# A nanobody against the helical face of a BolA-like protein

## The starting design

The starting design was a 121-residue nanobody (VHH) modelled against a BolA-like protein from Saccharomycetales yeast. Both chains are numbered sequentially, without an antibody numbering scheme.

Target sequence: MWKIAIRRYTTLGLDPAEKHIYDKLQKALDPKSLFVKDVSGGCGSMYAINIESKAFNGINVVKQHRLVNSILKDEISKWHGLQLVTKPVKD

Starting nanobody: EVQLVESGGGLVQAGGFLRLSCELRGSDFYLKAVAWFRQAPGKEREFVAGMSIFTDYAEFVKGRFTISRDNAKSTVYLQMSSLKPEDTAIYFCARARILTLSFSPSEMVYWGRGTQVTVSS

Here is the predicted structure of the unmutated complex.
């Protein structure tokens, strides 16, 4: 089971740290689209995140970023950088 | 199954205090917005207080009510003080689908059955 779970995890294209971030944002914001990537070459210190969610509708980009930053507060505190793009969902 | 169970309502004199409790059973409310609403007879259900990444209050609250949560007990509270007869209503707790900053009734997917608060003069 563990070996099979590890392969399925790798097949989904997310390492364990990326999957943790992905799952946390998925649960909190139910995004229409979500991209999470460690852009530090696997060191876990710099991430790129693109996220599209109805939670961003009707609020400015500063508040959109505050939502993401609040959700990932503990994770971001350990990072050296974050490339964050947020988009409201158009109907 | 997610269930929201309110308690703590009752009859109180104007100027009095009550603490409402809402226990969320069957799921946690971590990373979800939670809110209190109220409905007086013949009126629309209205927002009272909400908790997301920060707390928000209806203007009529004017610092008289405080929303809080205890994650260990999966419980959200509404501490009510300086109660007025106009606060008489059924109070409902609700949980949103996501961590929204919008506390409209349409954002809420689980509702409790409500607890009656009656404030006499």
């Amino acid at each position: 089971m563990w070996k099979i779970a590890i392969r399925r995890y790798t097949t989904l294209g997310l390492d364990p740290a990326e999957k943790h971030i992905y799952d946390k944002l998925q649960k909190a914001l139910d995004p229409k689209s979500l991209f999470v990537k460690d852009v530090s070459g696997g060191c876990g210190s710099m991430y790129a995140i693109n996220i599209e969610s109805k939670a961003f509708n009707g609020i400015n980009v500063v508040k959109q970023h505050r939502l993401v930053n609040s959700i990932l507060k503990d994770e971001i505190s350990k990072w050296h950088g974050l490339q964050l793009v947020t988009k409201p969902v158009k109907d | 199954e997610v269930q929201l169970v309110e308690s703590g309502g009752g009859l109180v004199q104007a100027g009095g205090f009550l603490r409402l409790s809402c226990e969320l059973r069957g799921s946690d409310f971590y990373l979800k917005a939670v809110a209190w609403f109220r409905q007086a007879p013949g009126k629309e259900r209205e927002f009272v207080a909400g908790m997301s990444i920060f707390t928000d209050y209806a203007e009529f609250v004017k610092g008289r009510f405080t929303i809080s949560r205890d994650n260990a007990k999966s419980t959200v509270y509404l501490q009510m003080s300086s109660l007025k007869p106009e606060d008489t209503a059924i109070y409902f707790c609700a949980r949103a689908r996501i961590l929204t900053l919008s506390f409209s009734p349409s954002e809420m997917v689980y509702w409790g059955r409500g607890t009656q608060v009656t404030v006499s003069s």

The nanobody met a mostly helical surface with all three binding loops. In CDR1, Asp28 formed a salt bridge with target Lys27, Lys32 hydrogen-bonded to that lysine's backbone, and Leu31 lay against target Lys27 and Ala28. In CDR2, Ile53 rested on target Leu67 and Ser70.

In CDR3, Arg97 paired with target Asp30, while Ile98 covered target Ala28, Leu29, Asp30 and Ala55. Leu99 lay against target Ala28 and Ile71, with a backbone-to-backbone hydrogen bond to the former, and Leu101 leaned on target Leu67.

Every structure and change in binding here was computed, and none was measured. Each design was made by replacing nanobody residues in the best one so far, the incumbent, and was compared with it.

## CDR3 and the target's loops

F54Q + I98Y + S102R gave a predicted gain and became the incumbent. Ser102 had made no lasting contact, whereas Arg102 reached target Asn57 and Ile59 and hydrogen-bonded to the Asn57 backbone. Tyr98 traded target Ala28 for Lys54, and Gln54 grazed target Arg66, where Phe54 had made no stable contact. The arginine's longer reach is a plausible cause, though no replacement was isolated.

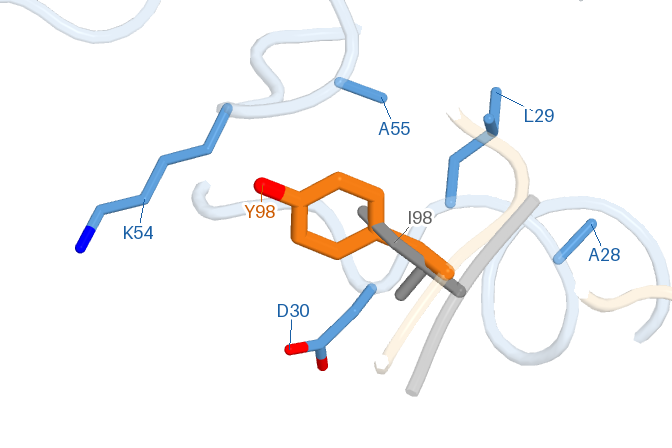
I98Y beside target Ala28, Leu29, Asp30, Lys54 and Ala55, with the old side chain in gray, the new one in orange and target residues in blue. Each close-up shows one of several predicted models, with close polar atoms joined by dashes; the text follows the consensus of the predictions, so the two can differ.

L99Y + R102P brought a large predicted loss, and the model could no longer place the nanobody reliably. Leu99 had fitted against target Leu67 and Ile71, where a tyrosine may be too bulky. Proline could not reproduce Arg102's side-chain hydrogen bonding to target Asn57, and it also constrains the backbone.

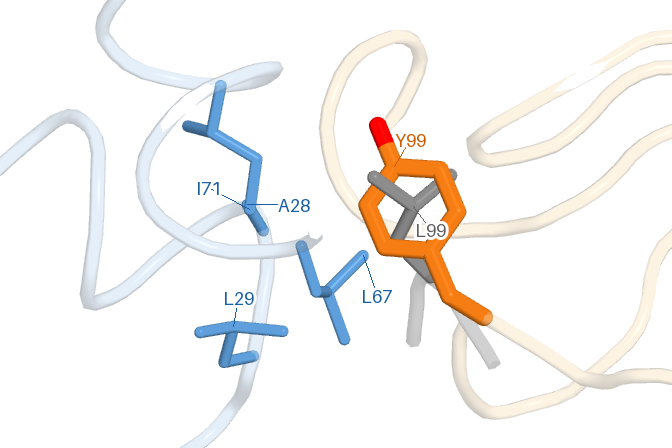
L99Y with target Ala28, Leu29, Leu67 and Ile71.

With Y98F + L99I, the nanobody was far less likely to bind, by the model, and its position became uncertain. Both replacements were conservative: one removed a hydroxyl from the ring lying on target Leu29 and Ala55, and the other moved a branch closer to the backbone. That branch may have disturbed the main-chain bond from residue 99 to target Ala28.

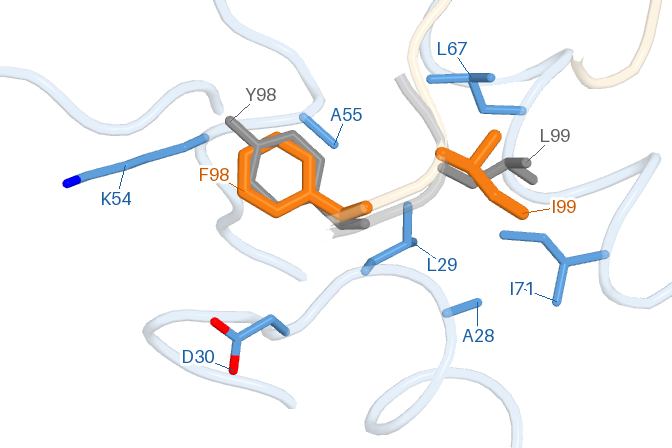
Y98F + L99I among target Ala28, Leu29, Asp30, Lys54, Ala55, Leu67 and Ile71.

## CDR2 and the helix bearing target Arg66

I53D + F103L produced a predicted gain, and both replacements were carried forward. Ile53 had simply rested against target Arg66, Leu67 and Ser70. Asp53 kept the Leu67 contact and formed a salt bridge with Arg66, while the nanobody's Leu101 picked up target Ile59. Neither residue at 103 held a contact, so the charge pairing is the more evident explanation, though an indirect effect of Leu103 is possible.

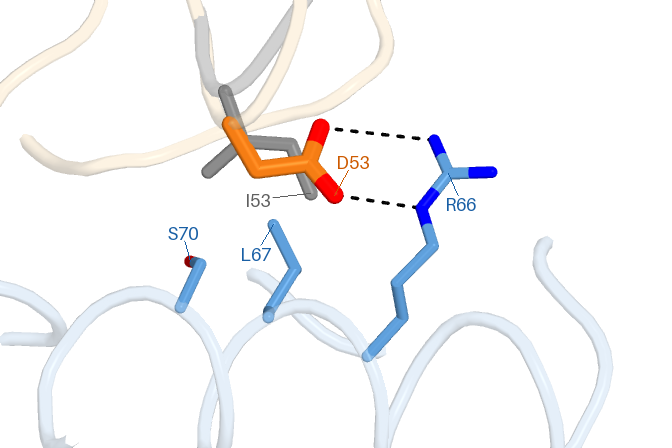
I53D next to target Arg66, Leu67 and Ser70.

A large predicted loss followed Y30L + D53E + Q54Y, which had no dependable binding mode. Tyr30 had only brushed target Lys24 and Lys27, and Gln54 target Arg66. Glutamate kept the charge of Asp53, but its extra length may have spoiled the salt bridge, or the neighbouring tyrosine may have crowded it.

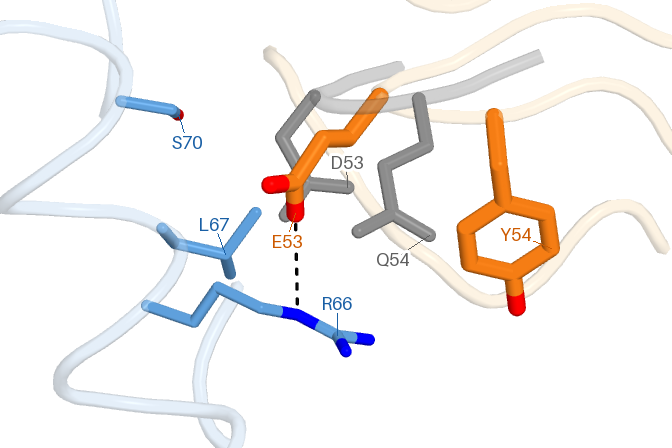
D53E + Q54Y with target Arg66, Leu67 and Ser70.

## The hydrophobic centre and its charged rim

L99F + L101F made binding much less likely in the model, which found no convincing placement. The two leucines had shared target Leu67, with Leu99 also touching target Ile71 and Leu101 reaching target Ile59 and Lys63. Phenylalanine is hydrophobic too, so the size and rigidity of the rings were the likelier problem.

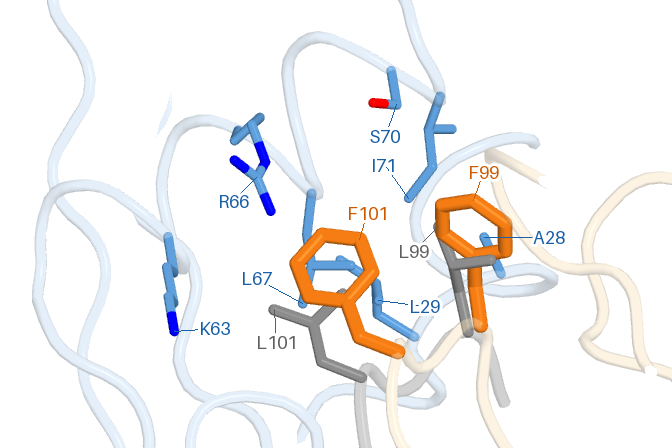
L99F + L101F near target Ala28, Leu29, Lys63, Arg66, Leu67, Ser70 and Ile71.

For R97H + Y98E, the predicted loss was large and the complex poorly defined. Arg97 had been only lightly touching target Asp30, and histidine is shorter and mostly neutral. Glutamate replaced a ring lying on target Leu29, Lys54 and Ala55 with a negative charge, probably ill suited to a partly nonpolar patch beside Asp30.

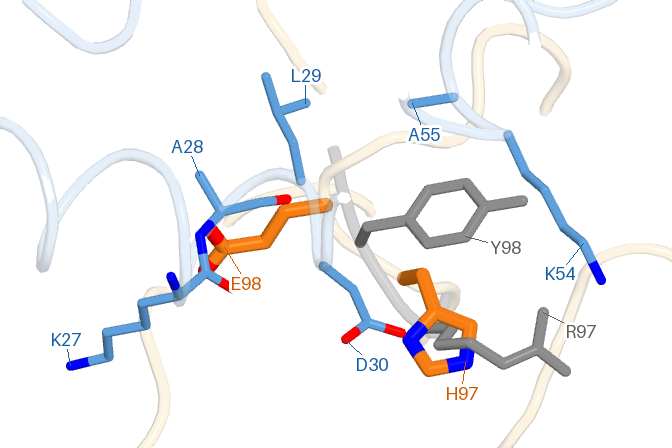
R97H + Y98E laid onto the earlier design's pose, with target Lys27, Ala28, Leu29, Asp30, Lys54 and Ala55.

K32F + Q54Y + L101K was much less likely to bind, by the model, and could not be positioned with confidence. Lys32 and Gln54 had made only glancing contacts, with target Lys27 and Arg66 respectively. Leu101 had sat against target Ile59, Lys63 and Leu67, so a lysine there would bring positive charge to nonpolar residues and another lysine, a plausible mismatch.

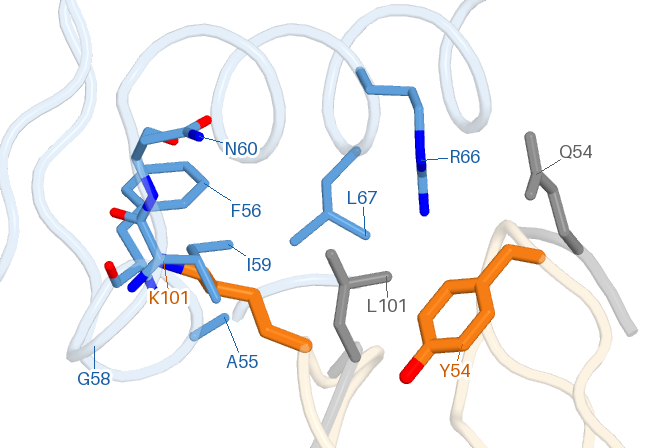
Q54Y + L101K laid onto the earlier design's pose, near target Ala55, Ile59, Asn60, Arg66 and Leu67.

D53S + L101D led to a large predicted loss, though its contacts could still be read. Ser53 gave up the salt bridge to target Arg66 and just skimmed target Leu67 and Ser70. Asp101 lost target Ile59 and Lys63 and hardly reached Leu67. The nanobody's Tyr30 settled against target Lys27, which apparently could not offset losing both a charge pair and hydrophobic cover.

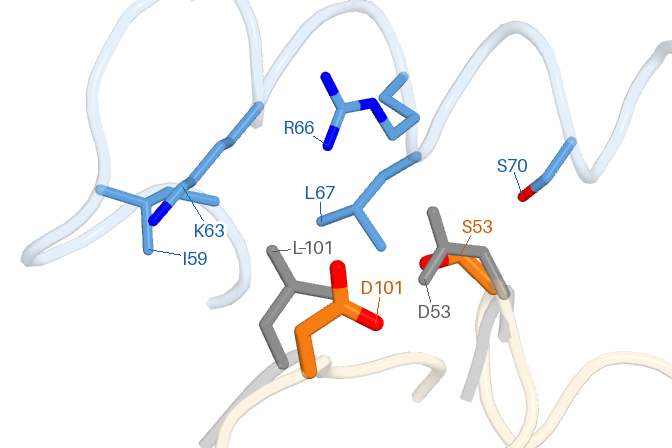
D53S + L101D with target Ile59, Lys63, Arg66, Leu67 and Ser70.

## CDR1, CDR3 and the helix bearing target Lys27

Y30L + L101I showed a plain predicted loss. Ile101 held target Lys63 and Leu67 but no longer reached Ile59. Leu30 lacked even the tyrosine's faint contacts with target Lys24 and Lys27, and the salt bridge from the nanobody's Asp28 to Lys27 disappeared. The interface thinned in both places, so either replacement could have been responsible.

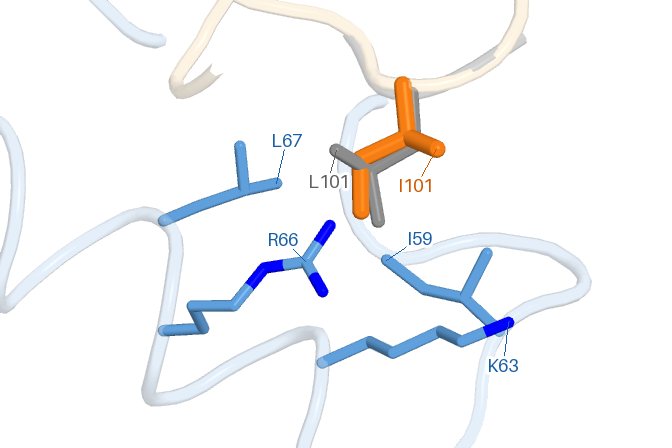
L101I against target Ile59, Lys63, Arg66 and Leu67.

The model rated K32Y + L99W far less likely to bind and gave it no trustworthy orientation. Lys32 had been only just in contact with target Lys27. Leu99 had been closely engaged with target Ala28, Leu67 and Ile71, which makes the much larger tryptophan the stronger suspect.

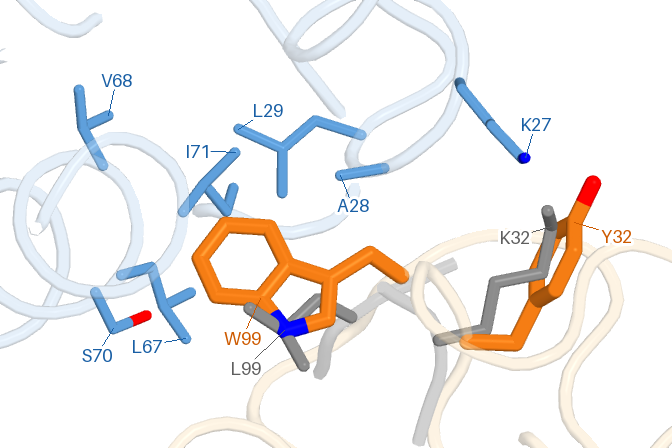
K32Y + L99W laid onto the earlier design's pose, with target Lys27, Ala28, Leu29, Leu67, Ser70 and Ile71.

L31M + K32Q + L99F also ended in a large predicted loss, with the placement unresolved. Methionine altered the side chain lying on target Lys24 and Ala28, and glutamine removed a charge at the edge of target Lys27. Phenylalanine at 99 had now accompanied a loss with different partners, strengthening the inference that a ring fits poorly beside target Leu67 and Ile71.

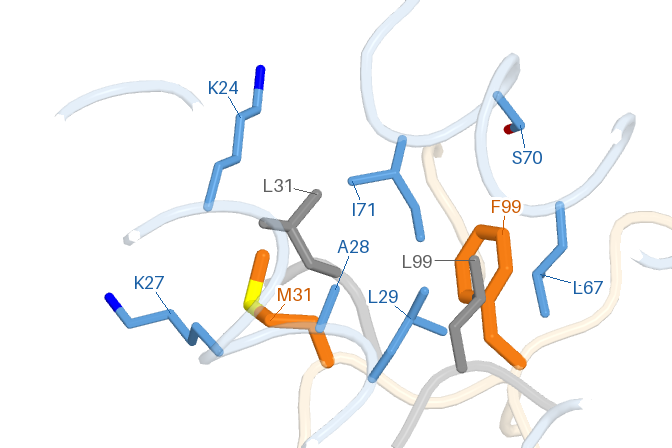
L31M + L99F among target Lys24, Lys27, Ala28, Leu29, Leu67, Ser70 and Ile71.

Y98I + P105I was more likely to bind, by the model, and took over as the incumbent. The restored Ile98 gave up target Lys54, regained Ala28 and kept Leu29 and Ala55, while the nanobody's Tyr30 came to rest on target Lys27. Residue 105 had no persistent contact before or after, although removing a proline could have relaxed the loop. The credit cannot be divided, but the tyrosine at 98 was evidently dispensable.

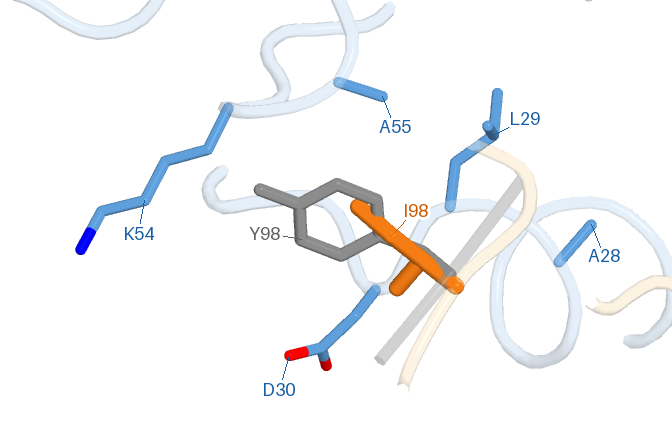
Y98I with target Ala28, Leu29, Asp30, Lys54 and Ala55.

D28L + L99V caused a large predicted loss and left the binding mode in doubt. Leucine could not maintain Asp28's salt bridge with target Lys27. Valine is shorter than Leu99 and branches nearer the backbone, so it may have failed to span target Ala28, Leu67 and Ile71.

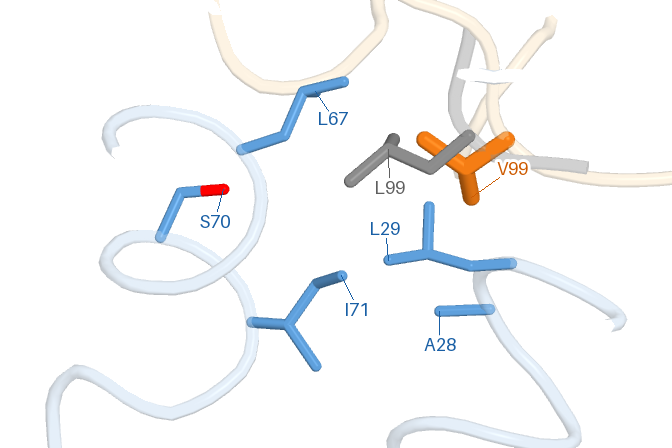
L99V laid onto the earlier design's pose, with target Ala28, Leu29, Leu67, Ser70 and Ile71.

## The polar contacts around the edge

Y30W + I98R came out far less likely to bind in the model. Trp30 lay on target Lys24, where the tyrosine had lain on Lys27. Arg98 lost target Ala28 but kept Leu29 and Ala55, reached Lys54 and made a salt bridge with target Asp30. These contacts do not explain so large a loss, though placing a charge on a nonpolar patch, next to the nanobody's Arg97, may have been costly.

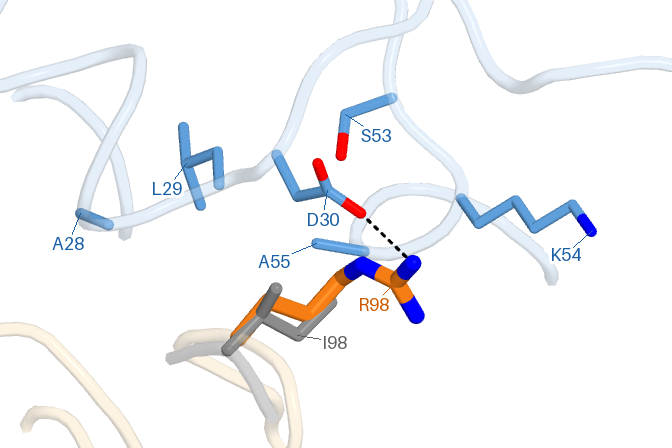
I98R beside target Ala28, Leu29, Asp30, Ser53, Lys54 and Ala55.

L99I + R102L resulted in a large predicted loss, with no reliable model of the complex. Arg102 had been hydrogen-bonding to the backbone of target Lys54 and Asn57, which a leucine side chain cannot do. Isoleucine again changed the branching against target Ala28, Leu67 and Ile71, and both replacements may have mattered.

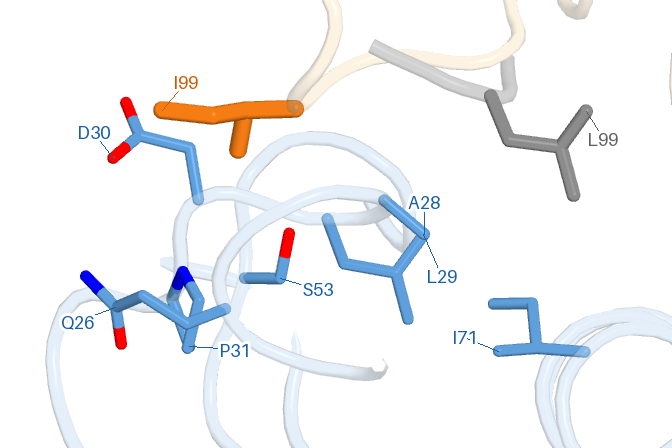
L99I laid onto the earlier design's pose, near target Gln26, Ala28, Leu29, Asp30 and Ile71.

By the model, Y30R + Q54K + R102T was much less likely to bind, and where it would sit was unclear. Tyr30 had rested on target Lys27 and Gln54 on target Arg66, so both new positive charges risked repulsion. Threonine was probably too short to reach the target backbone at Lys54 and Asn57 as Arg102 had.

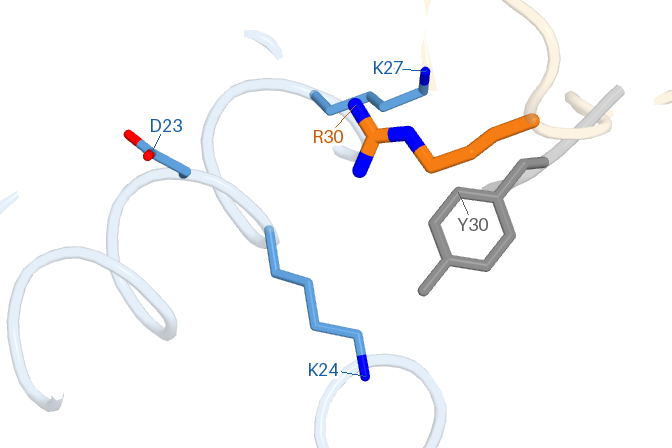
Y30R laid onto the earlier design's pose, with target Asp23, Lys24 and Lys27.

D53N + R97H + L99W gave a large predicted loss and no settled placement. Asparagine removed the charge that Asp53 had paired with target Arg66, and histidine was unlikely to sustain Arg97's salt bridge with target Asp30. Tryptophan once more added bulk where Leu99 had fitted against target Leu67 and Ile71.

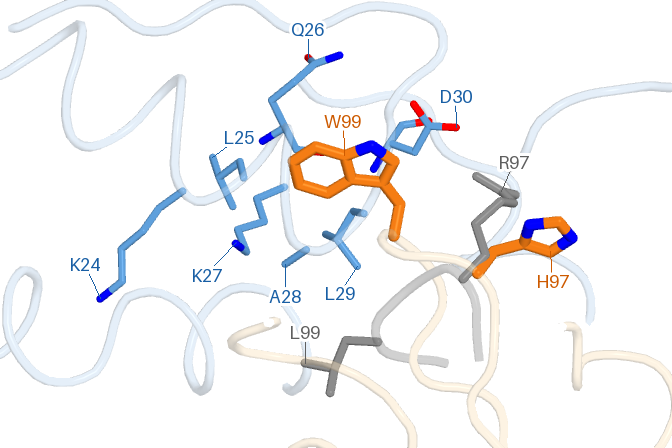
R97H + L99W laid onto the earlier design's pose, with target Lys24, Lys27, Ala28, Leu29 and Asp30.

## The final design and what the target favors

The best design overall carried I53D + F54Q + S102R + F103L + P105I, with position 98 back at its original isoleucine. It showed a large predicted gain over the start, and its interface was modelled with confidence.

Final nanobody: EVQLVESGGGLVQAGGFLRLSCELRGSDFYLKAVAWFRQAPGKEREFVAGMSDQTDYAEFVKGRFTISRDNAKSTVYLQMSSLKPEDTAIYFCARARILTLRLSISEMVYWGRGTQVTVSS

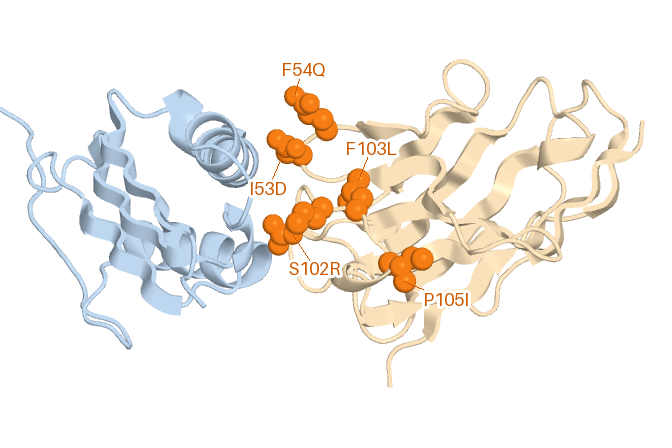
The whole final complex, with the target in pale blue, the nanobody in pale orange and side chains that differ from the start as orange spheres.

The predictions favor an aliphatic centre in CDR3: Ile98 on target Ala28, Leu29 and Ala55, Leu99 on target Ala28, Leu67 and Ile71, and Leu101 on target Ile59, Lys63 and Leu67. Leu99 also supplies the backbone hydrogen bond to Ala28. Every design that replaced it suffered a large predicted loss, although each carried other replacements too.

Around that centre, the model favors matched charges: the nanobody's Asp28 for target Lys27, Asp53 for target Arg66, and Arg97 for target Asp30. Position 102 appears to need a long hydrogen-bond donor, arginine, to reach the target backbone at Lys54 and Asn57. The nanobody's Tyr30, Leu31 and Lys32 cover target Lys27, and its Gln54 lies against target Arg66. Leu103 and Ile105 came with predicted gains but have no established role.

Because replacements were always combined, the cautions are inferences. The predictions argue against rings or β-branched side chains at nanobody positions 99 and 101, charges at 98 or 101, and added positive charge facing target Lys27 or Arg66. They favor keeping both leucines and the polar pairings around them.